The binder covers a patch of a bacterial DUF5615 domain-containing protein where strands and a loop lie alongside helices. This surface mixes aromatic and other nonpolar side chains with charged groups and exposed backbone. The design, a 94-residue minibinder, meets it mainly with its second and third helices and the loop that follows them.

Target sequence: MAPRLLFDENLAARLVGLLQAGYPGSVHVRDAIGPAATDEQIWEYARASALVIVSKDEDVQRFSVWRGFPPKVIWIQLGNCSTDDVARLLRDTQTLIADFVVHPDAAFLPLRARGA

Starting binder: MSREEVVEEVLEILEESAREEPDPEELFEMLYNLAQQGPSAFAFFLKAAIEGAQGSEEEAARALLRLMEEEGEEAVHEAVREAVERALERVRSQ

Co-folded model of the target and the binder:
Amino acid sequence: MAPRLLFDENLAARLVGLLQAGYPGSVHVRDAIGPAATDEQIWEYARASALVIVSKDEDVQRFSVWRGFPPKVIWIQLGNCSTDDVARLLRDTQTLIADFVVHPDAAFLPLRARGA
Amino acid sequence: MSREEVVEEVLEILEESAREEPDPEELFEMLYNLAQQGPSAFAFFLKAAIEGAQGSEEEAARALLRLMEEEGEEAVHEAVREAVERALERVRSQ
């Protein structure tokens, strides 16, 4: 099964639609939980729902190390990039992400968005 | 190679990679967090970097994987943990 993603508030909700083909069943935190979701709410929801958290927040690394998995976490490292660049990155690395999700020891995956 | 020699070689690889980074502290912090996941996960990330995720990180990843083949996965992973801490201390003391 393709990984299901939970897009954090710092990513655009339209990613759900843009990535529907490769990541069906993905959801944005605003729709899944609501506005102003806390980190604790996001982590628990992702764990219980078998979602992989996707975020631009660099602190997500420390939270992943501290909290462990599940859930697994993908950190989108910012360059000067658009939502379409993020969608392209996630499409282009789909096989890598699938391998990451099933890896027994990897909790956290940094992905660098290629800028202009 | 002795343990300290491996650490020094790893540190050289990391600092060379960081010379082109706009935020070397961010790079070293990321590597620190990746290294916390153990040697198997770290090797996975090096292979991912080689498959075209990042440019200068690709060259560093190739060098580290080569070193892992020569000196052992666990030895190089432990050296990475120590080398990254040294690199972070240098960057943060500026």
């Amino acid at each position: 099964m393709a990984p299901r993603l939970l897009f954090d508030e710092n990513l655009a909700a339209r990613l759900v639609g843009l990535l529907q083909a490769g990541y069906p069943g993905s959801v944005h935190v605003r729709d899944a939980i609501g506005p102003a979701a806390t980190d604790e709410q996001i982590w628990e929801y992702a764990r219980a729902s078998a979602l992989v958290i996707v975020s631009k927040d660099e602190d997500v690394q420390r939270f992943s190390v501290w909290r462990g998995f599940p859930p697994k976490v993908i950190w989108i490292q910012l360059g000067n990039c658009s939502t379409d660049d993020v969608a392209r990155l996630l499409r282009d690395t789909q096989t890598l992400i699938a391998d990451f999700v099933v890896h027994p020891d990897a909790a956290f995956l940094p992905l660098r968005a290629r800028g202009a | 190679m002795s343990r300290e020699e491996v650490v020094e070689e790893v540190l050289e690889i990391l600092e060379e990679s960081a010379r082109e980074e706009p935020d070397p502290e961010e790079l070293f912090e990321m590597l620190y967090n990746l290294a916390q996941q153990g040697p198997s996960a770290f090797a996975f990330f090096l292979k991912a970097a080689i498959e075209g995720a990042q440019g200068s990180e690709e060259e560093a990843a190739r060098a580290l994987l080569r070193l892992m083949e020569e000196e052992g996965e666990e030895a190089v992973h432990e050296a990475v943990r120590e080398a990254v801490e040294r690199a972070l201390e240098r960057v943060r003391s500026q």

Every structure and binding effect here comes from computation, not from measurement. Each variant is made by editing the best design so far, and edits always refer to binder residues.

The first variant makes three edits in helix 2, M30T, L34S and Q37I, and is expected to weaken the complex greatly. In the starting binder, M30 and L34 cover target W75, F108 and P110, while Q37 hydrogen-bonds to the backbone of target A107 and F108. The variant cannot be placed reliably, so its contacts are unknown. Shrinking two nonpolar side chains while removing a hydrogen-bonding amide plausibly takes away too much.

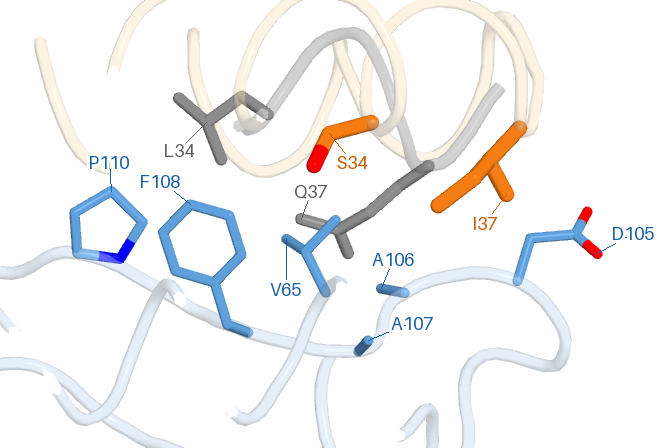
Q37I and L34S near target A107, F108 and P110, with old side chains gray, new ones orange and target residues blue. These views use one predicted model apiece and draw its polar contacts as dashes; the text counts only contacts that most of the models share.

Relative to the starting design, the variant with F45Y in helix 3 and S56P in the following loop is predicted to bind better. The binder's new tyrosine gives up target L109 but stays against A106 and F108, and it adds hydrogen bonds to the backbone of A107 and F108. Binder position 56 has no lasting contact before or after. The added hydroxyl is the likelier explanation, although proline could also stiffen the loop. Both edits are carried forward.

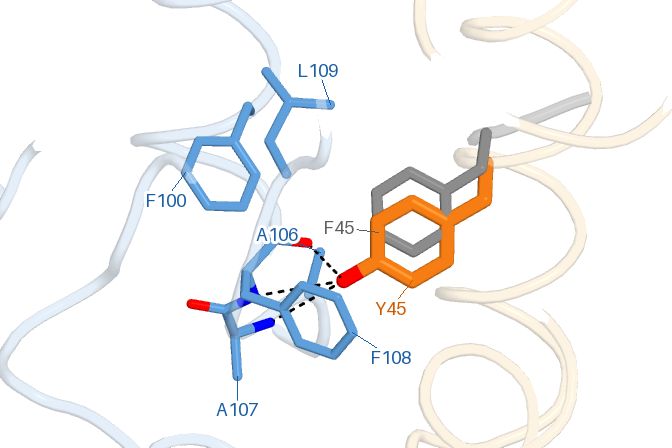
F45Y beside target A106, A107, F108 and L109.

The binder bearing M30L in helix 2, with G52V and E57M in the loop, is predicted to stick about as well as the best design so far. Leucine keeps methionine's contacts with target W75 and P110 and adds F108, so it looks like a fair nonpolar substitute. The valine only grazes target T93 and L96, and binder M57 finds no steady partner. These edits are not kept.

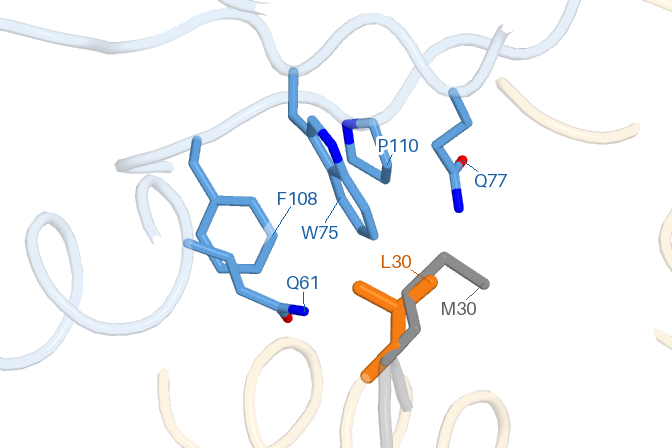
M30L with target W75, F108 and P110.

For the binder carrying N33R and L34F in helix 2 and F44Y in helix 3, the predicted association is strongly disfavored. Arginine forms a salt bridge with target E58 but also comes close to the positive R62. Binder F34 meets the same partners as the leucine did. Binder Y44 hydrogen-bonds to the backbone of target L96 and trades D99 for A106 and L109. Repulsion or added bulk may outweigh the new bonds.

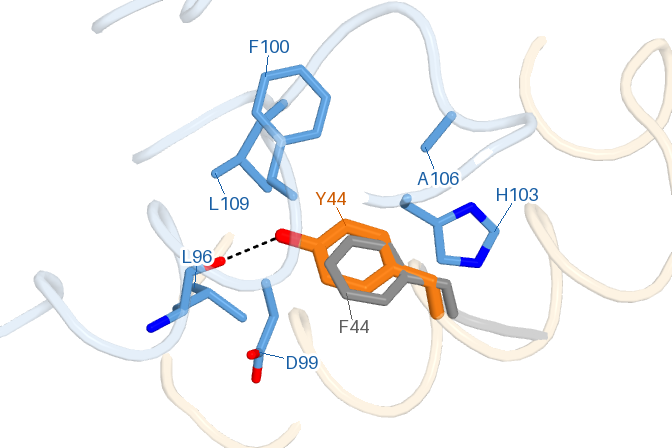
F44Y among target L96, D99, F100 and H103.

The N33H and F44I variant is one to drop, with far worse predicted binding. Histidine stays on target F108 but exchanges Q61 for V65. Isoleucine holds target D99, F100 and H103 while losing L96, and the whole binder shifts. A short, branched side chain may be unable to span this site as the flat ring does, though the histidine could share the blame.

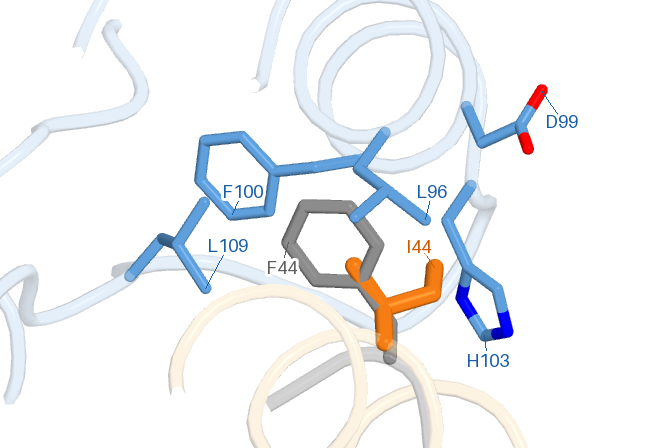
F44I near target L96, D99, F100 and H103, with the old binder laid onto the new pose.

Together, V6L in helix 1, Q36I in helix 2 and Q54N in the loop are expected to strengthen the complex. Binder position 6 stays out of the interface. Isoleucine takes over glutamine's contact with target V65, plausibly a better match for a nonpolar partner. The shorter asparagine retains the hydrogen bond to target Q77, the backbone pairing with P110 and the contacts with L111 and R112. Binder N33 also regains a hydrogen bond to target Q61. All three edits are carried forward.

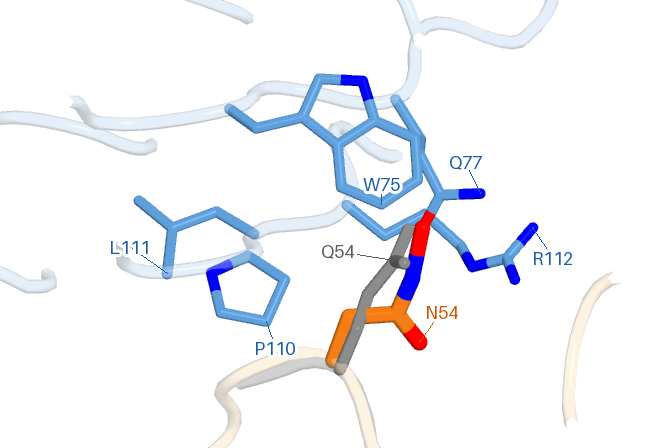
Q54N alongside target Q77, P110, L111 and R112.

Relative to this new best design, L34A with N54Y is predicted to bind about the same. Alanine loses target P110 and only brushes F108. Tyrosine gives up the hydrogen bond to target Q77 but lays its ring against W75 and Q77, with the backbone pairing intact. Surface gained in one place may offset surface lost in another, and neither edit is kept.

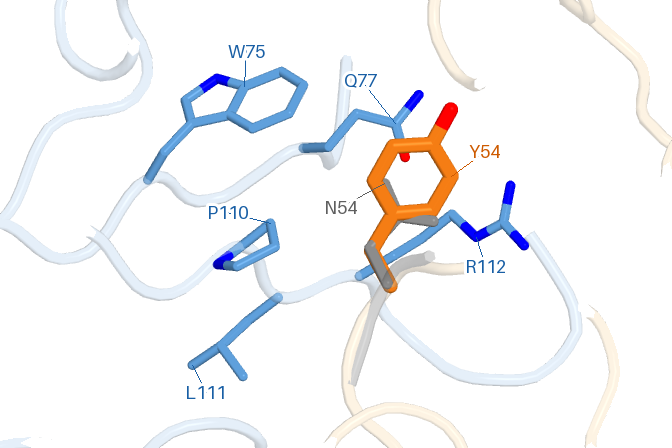
N54Y beside target W75, Q77 and P110.

The binder bearing I36K in helix 2, with A41V and E51D in helix 3, is predicted to stick far worse than the best design so far. Lysine hardly reaches target V65, where isoleucine rested, and aspartate loses glutamate's faint contact with target L96. Valine meets target D105 and A106 just as alanine did. The weakened nonpolar contact may matter, as may the poorer helix-forming tendencies of valine and aspartate.

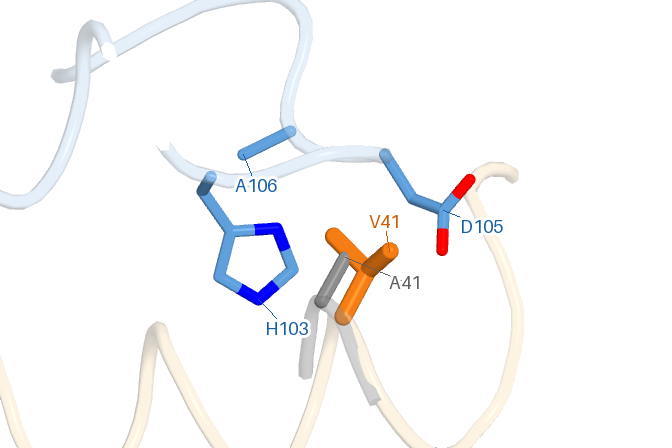
A41V facing target H103, D105 and A106.

For the binder carrying R3K in helix 1, I36Q and N54Y, the computed association is disfavored. Binder position 3 has no steady partner, glutamine still touches target V65, and tyrosine again exchanges the hydrogen bond to target Q77 for ring contacts. Since N54Y was part of a neutral variant earlier, suspicion falls on the loss of isoleucine, but the comparison does not isolate it.

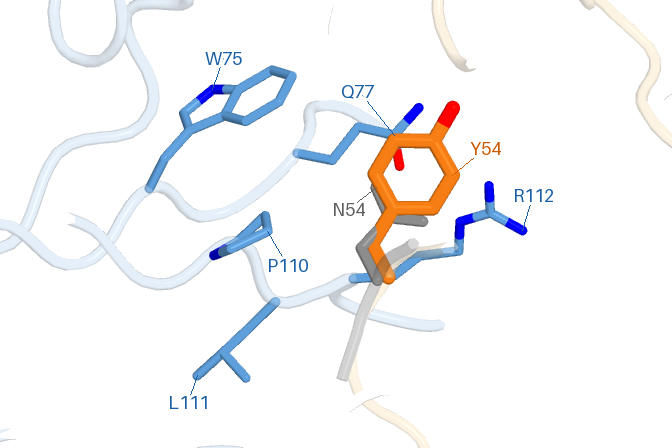
N54Y with target W75, Q77, P110, L111 and R112.

The variant with E12S in helix 1, Q37E and Y45F is set aside, as its modelled binding is much weaker. Removing the tyrosine hydroxyl erases its hydrogen bonds to the backbone of target A107 and F108. Glutamate still bonds to target A107 but loses contact with V65 and F108, and burying its charge could be costly. Binder position 12 remains outside the interface.

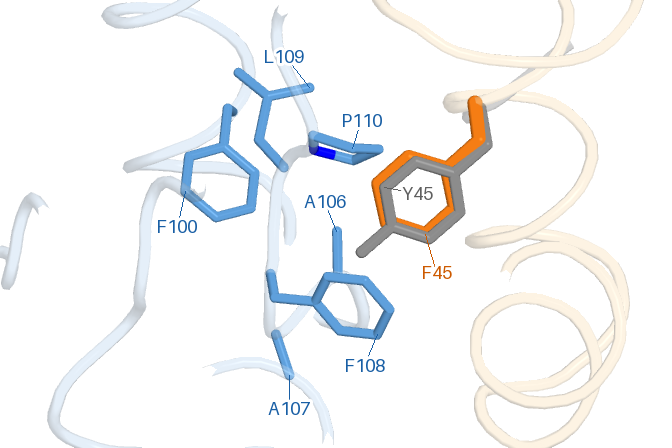
Y45F against target A106, A107, F108 and P110.

Combining E21R, in the loop before helix 2, with Y45M and A53L, in the loop after helix 3, is expected to weaken the complex sharply. Methionine settles on target F100 and L109 and makes none of tyrosine's backbone hydrogen bonds. Binder R21 and L53 both lose the light contacts of their predecessors, which for E21 meant the oppositely charged target R112. The missing tyrosine is the most visible candidate for the damage.

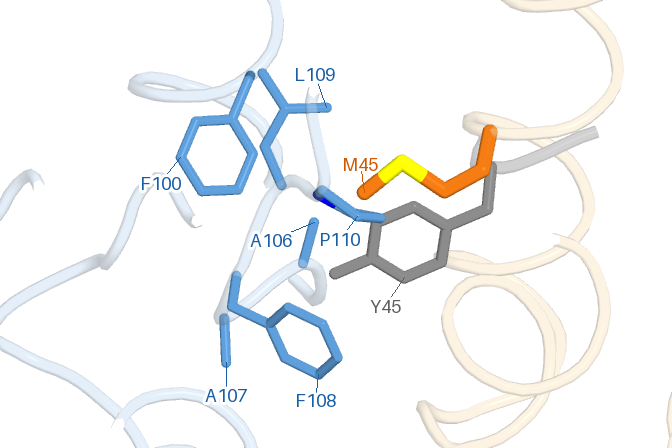
Y45M near target F100, A107, F108 and L109.

Relative to the best design so far, the variant combining R3K, Q37F and N54F is predicted to bind worse. Both new rings find target surface: the first at V65, A107 and F108, the second at Q77, P110 and R112. Neither can replace the amide hydrogen bonds to target A107 and Q77, which may explain the decline. Binder position 3 again makes no lasting contact.

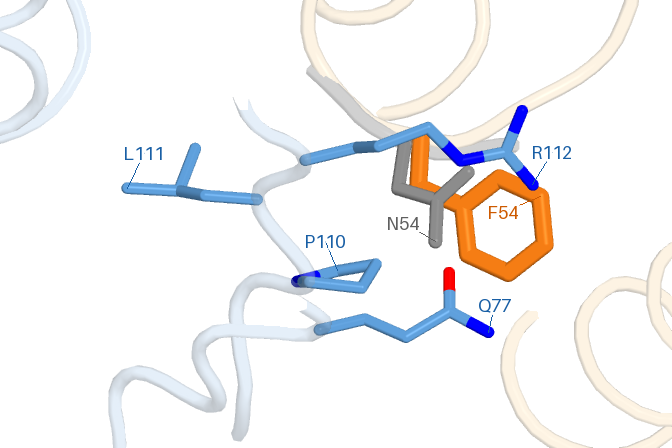
N54F next to target Q77, P110 and R112.

The binder bearing F44L and A53M is predicted to hold the target far less well. Leucine keeps target L96, D99 and F100 but no longer reaches H103. Methionine swaps alanine's light contacts for one with target R112, and binder I36 comes away from target V65. This fits a preference for phenylalanine at binder position 44, although the larger loop residue may contribute.

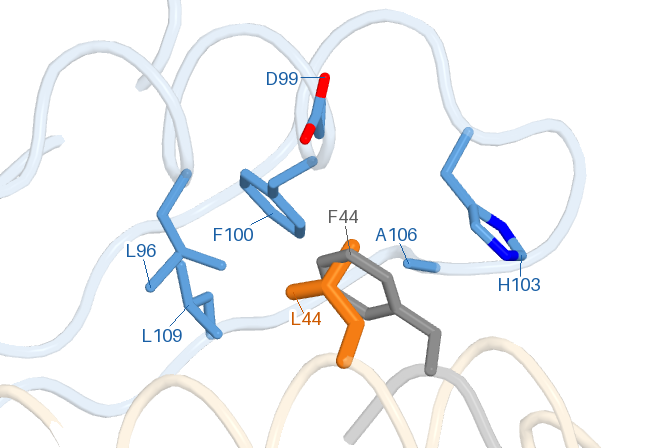
F44L among target L96, D99, F100 and H103.

For the binder carrying E26I in helix 2, with A48L and E51D in helix 3, the modelled association is heavily disfavored. Isoleucine removes a negative charge near target E58, which sounds helpful, but it only skims E58 and W75. Leucine touches target L96 as alanine did, while aspartate falls short of it. Binder Y45 loses its hydrogen bond to target A107, so extra bulk a turn along the helix may be disturbing the fit.

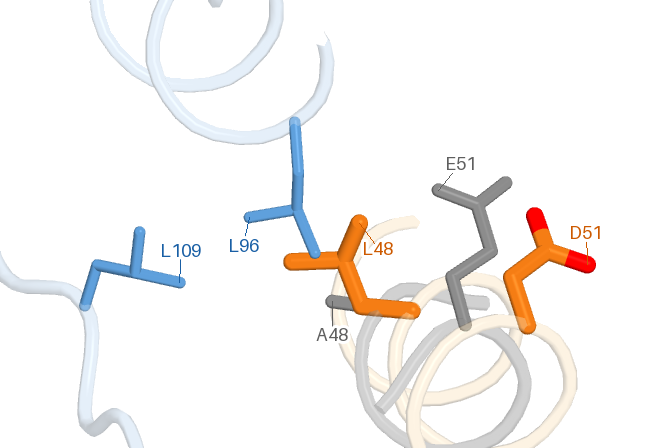
A48L and E51D near target L96 and L109.

The E21Q, Y45W and A53I variant is discarded, with far worse computed binding. Tryptophan retains only target P110 among tyrosine's partners and loses the backbone hydrogen bonds, suggesting that a bigger ring is no substitute for a well-placed hydroxyl. Isoleucine leans on target L111 and R112, while its binder neighbor N54 loses the bond to target Q77. Glutamine brushes target R112 as glutamate did.

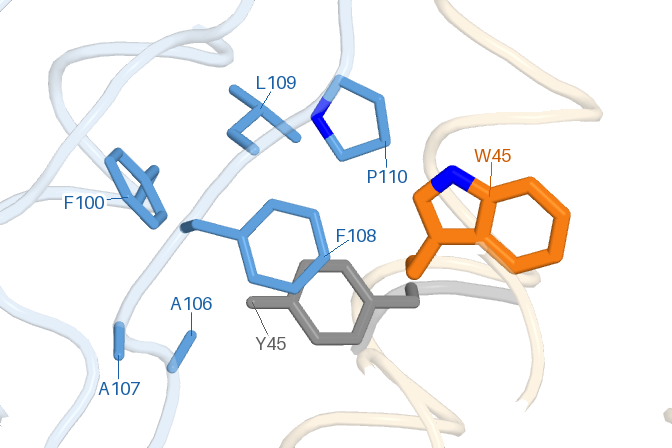
Y45W beside target A107, F108 and P110.

Introducing N33E, Q37E and Y45F is expected to leave the complex much weaker. The glutamates preserve the hydrogen bonds to target Q61 and A107, but they put two negative charges one helical turn apart. Phenylalanine again lacks tyrosine's bonds to the target backbone, and binder S40 loses its hydrogen bonds to target H103. Both variants pairing Q37E with Y45F fare badly, so those two effects cannot be separated.

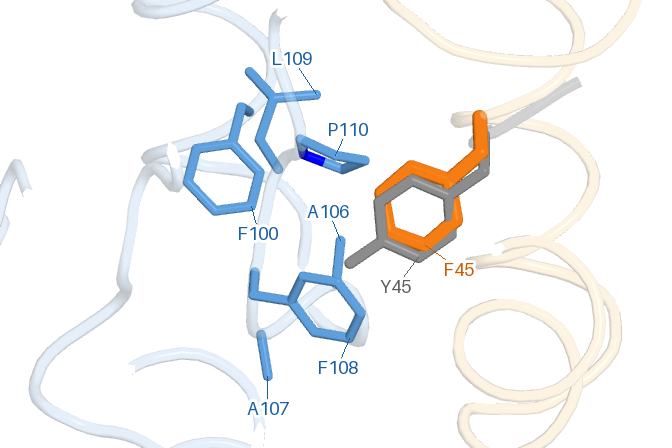
Y45F with target A106, A107, F108 and L109.

Relative to the best design so far, a variant with E26R, Y45F and A53Y is predicted to bind far worse. Arginine turns the like-charge encounter with target E58 into a salt bridge, and the new tyrosine reaches target L89, T93, L96 and R114. However, binder position 45 loses its hydrogen bonds, and binder N54 loses both its bond to target Q77 and its backbone pairing with P110, though it makes another bond to that backbone. The new contacts apparently do not repay the old ones.

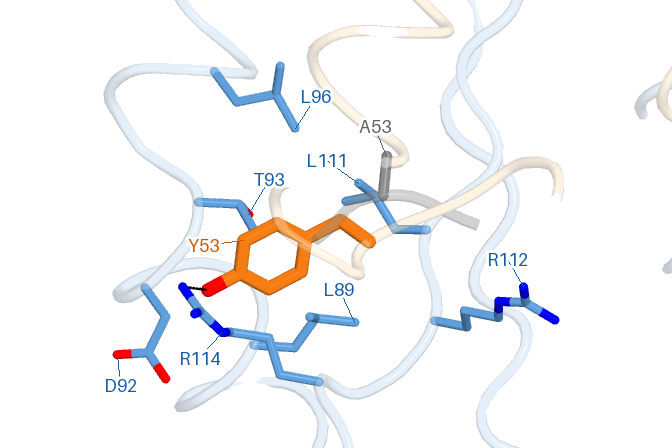
A53Y among target L89, T93, L96, R112 and R114.

The best design overall carries V6L, Q36I, F45Y, Q54N and S56P. It is predicted to bind far better than the starting design, and its interface is modelled with confidence.

Final binder: MSREELVEEVLEILEESAREEPDPEELFEMLYNLAIQGPSAFAFYLKAAIEGANGPEEEAARALLRLMEEEGEEAVHEAVREAVERALERVRSQ

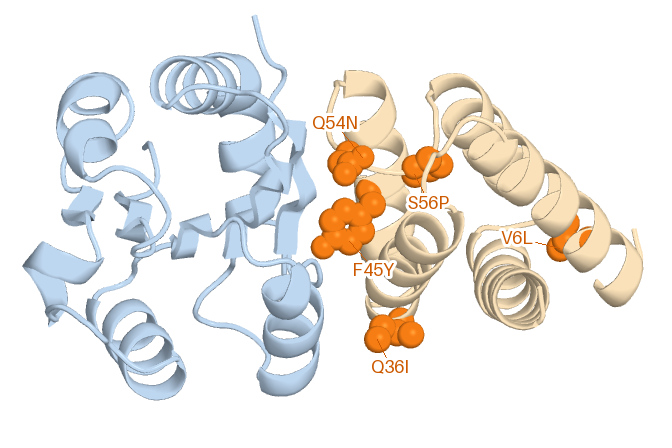
The final complex, with the target pale blue, the binder pale orange and side chains that differ from the start as orange spheres.

The predictions favor a binder that combines nonpolar contact with hydrogen bonds to the target's exposed backbone. In helix 3, that means tyrosine at position 45, bonded to target A107 and F108, and phenylalanine at 44, spanning target L96, D99, F100 and H103. Every variant that replaces either fares far worse, though always with other edits present. Small binder residues surround them: S40 bonds to target H103, A41 meets target D105 and A106, and A48 rests on target L96.

In helix 2, the favored pattern is nonpolar side chains at 30, 34 and 36, covering target W75, P110, F108 and V65, with neutral amides at 33 and 37 bonding to target Q61 and A107. Positions 30 and 34 appear to allow some variation. In the binder's loop, the predictions favor asparagine at 54, which bonds to target Q77 while its backbone pairs with target P110.

The changes to avoid, judging from edits made in combination, are added bulk at binder positions 41, 48 and 53, and charges at 33, 36 and 37. A new salt bridge or a wider footprint is no guarantee of better predicted binding here, especially when it comes with the loss of hydrogen bonds to the target's backbone.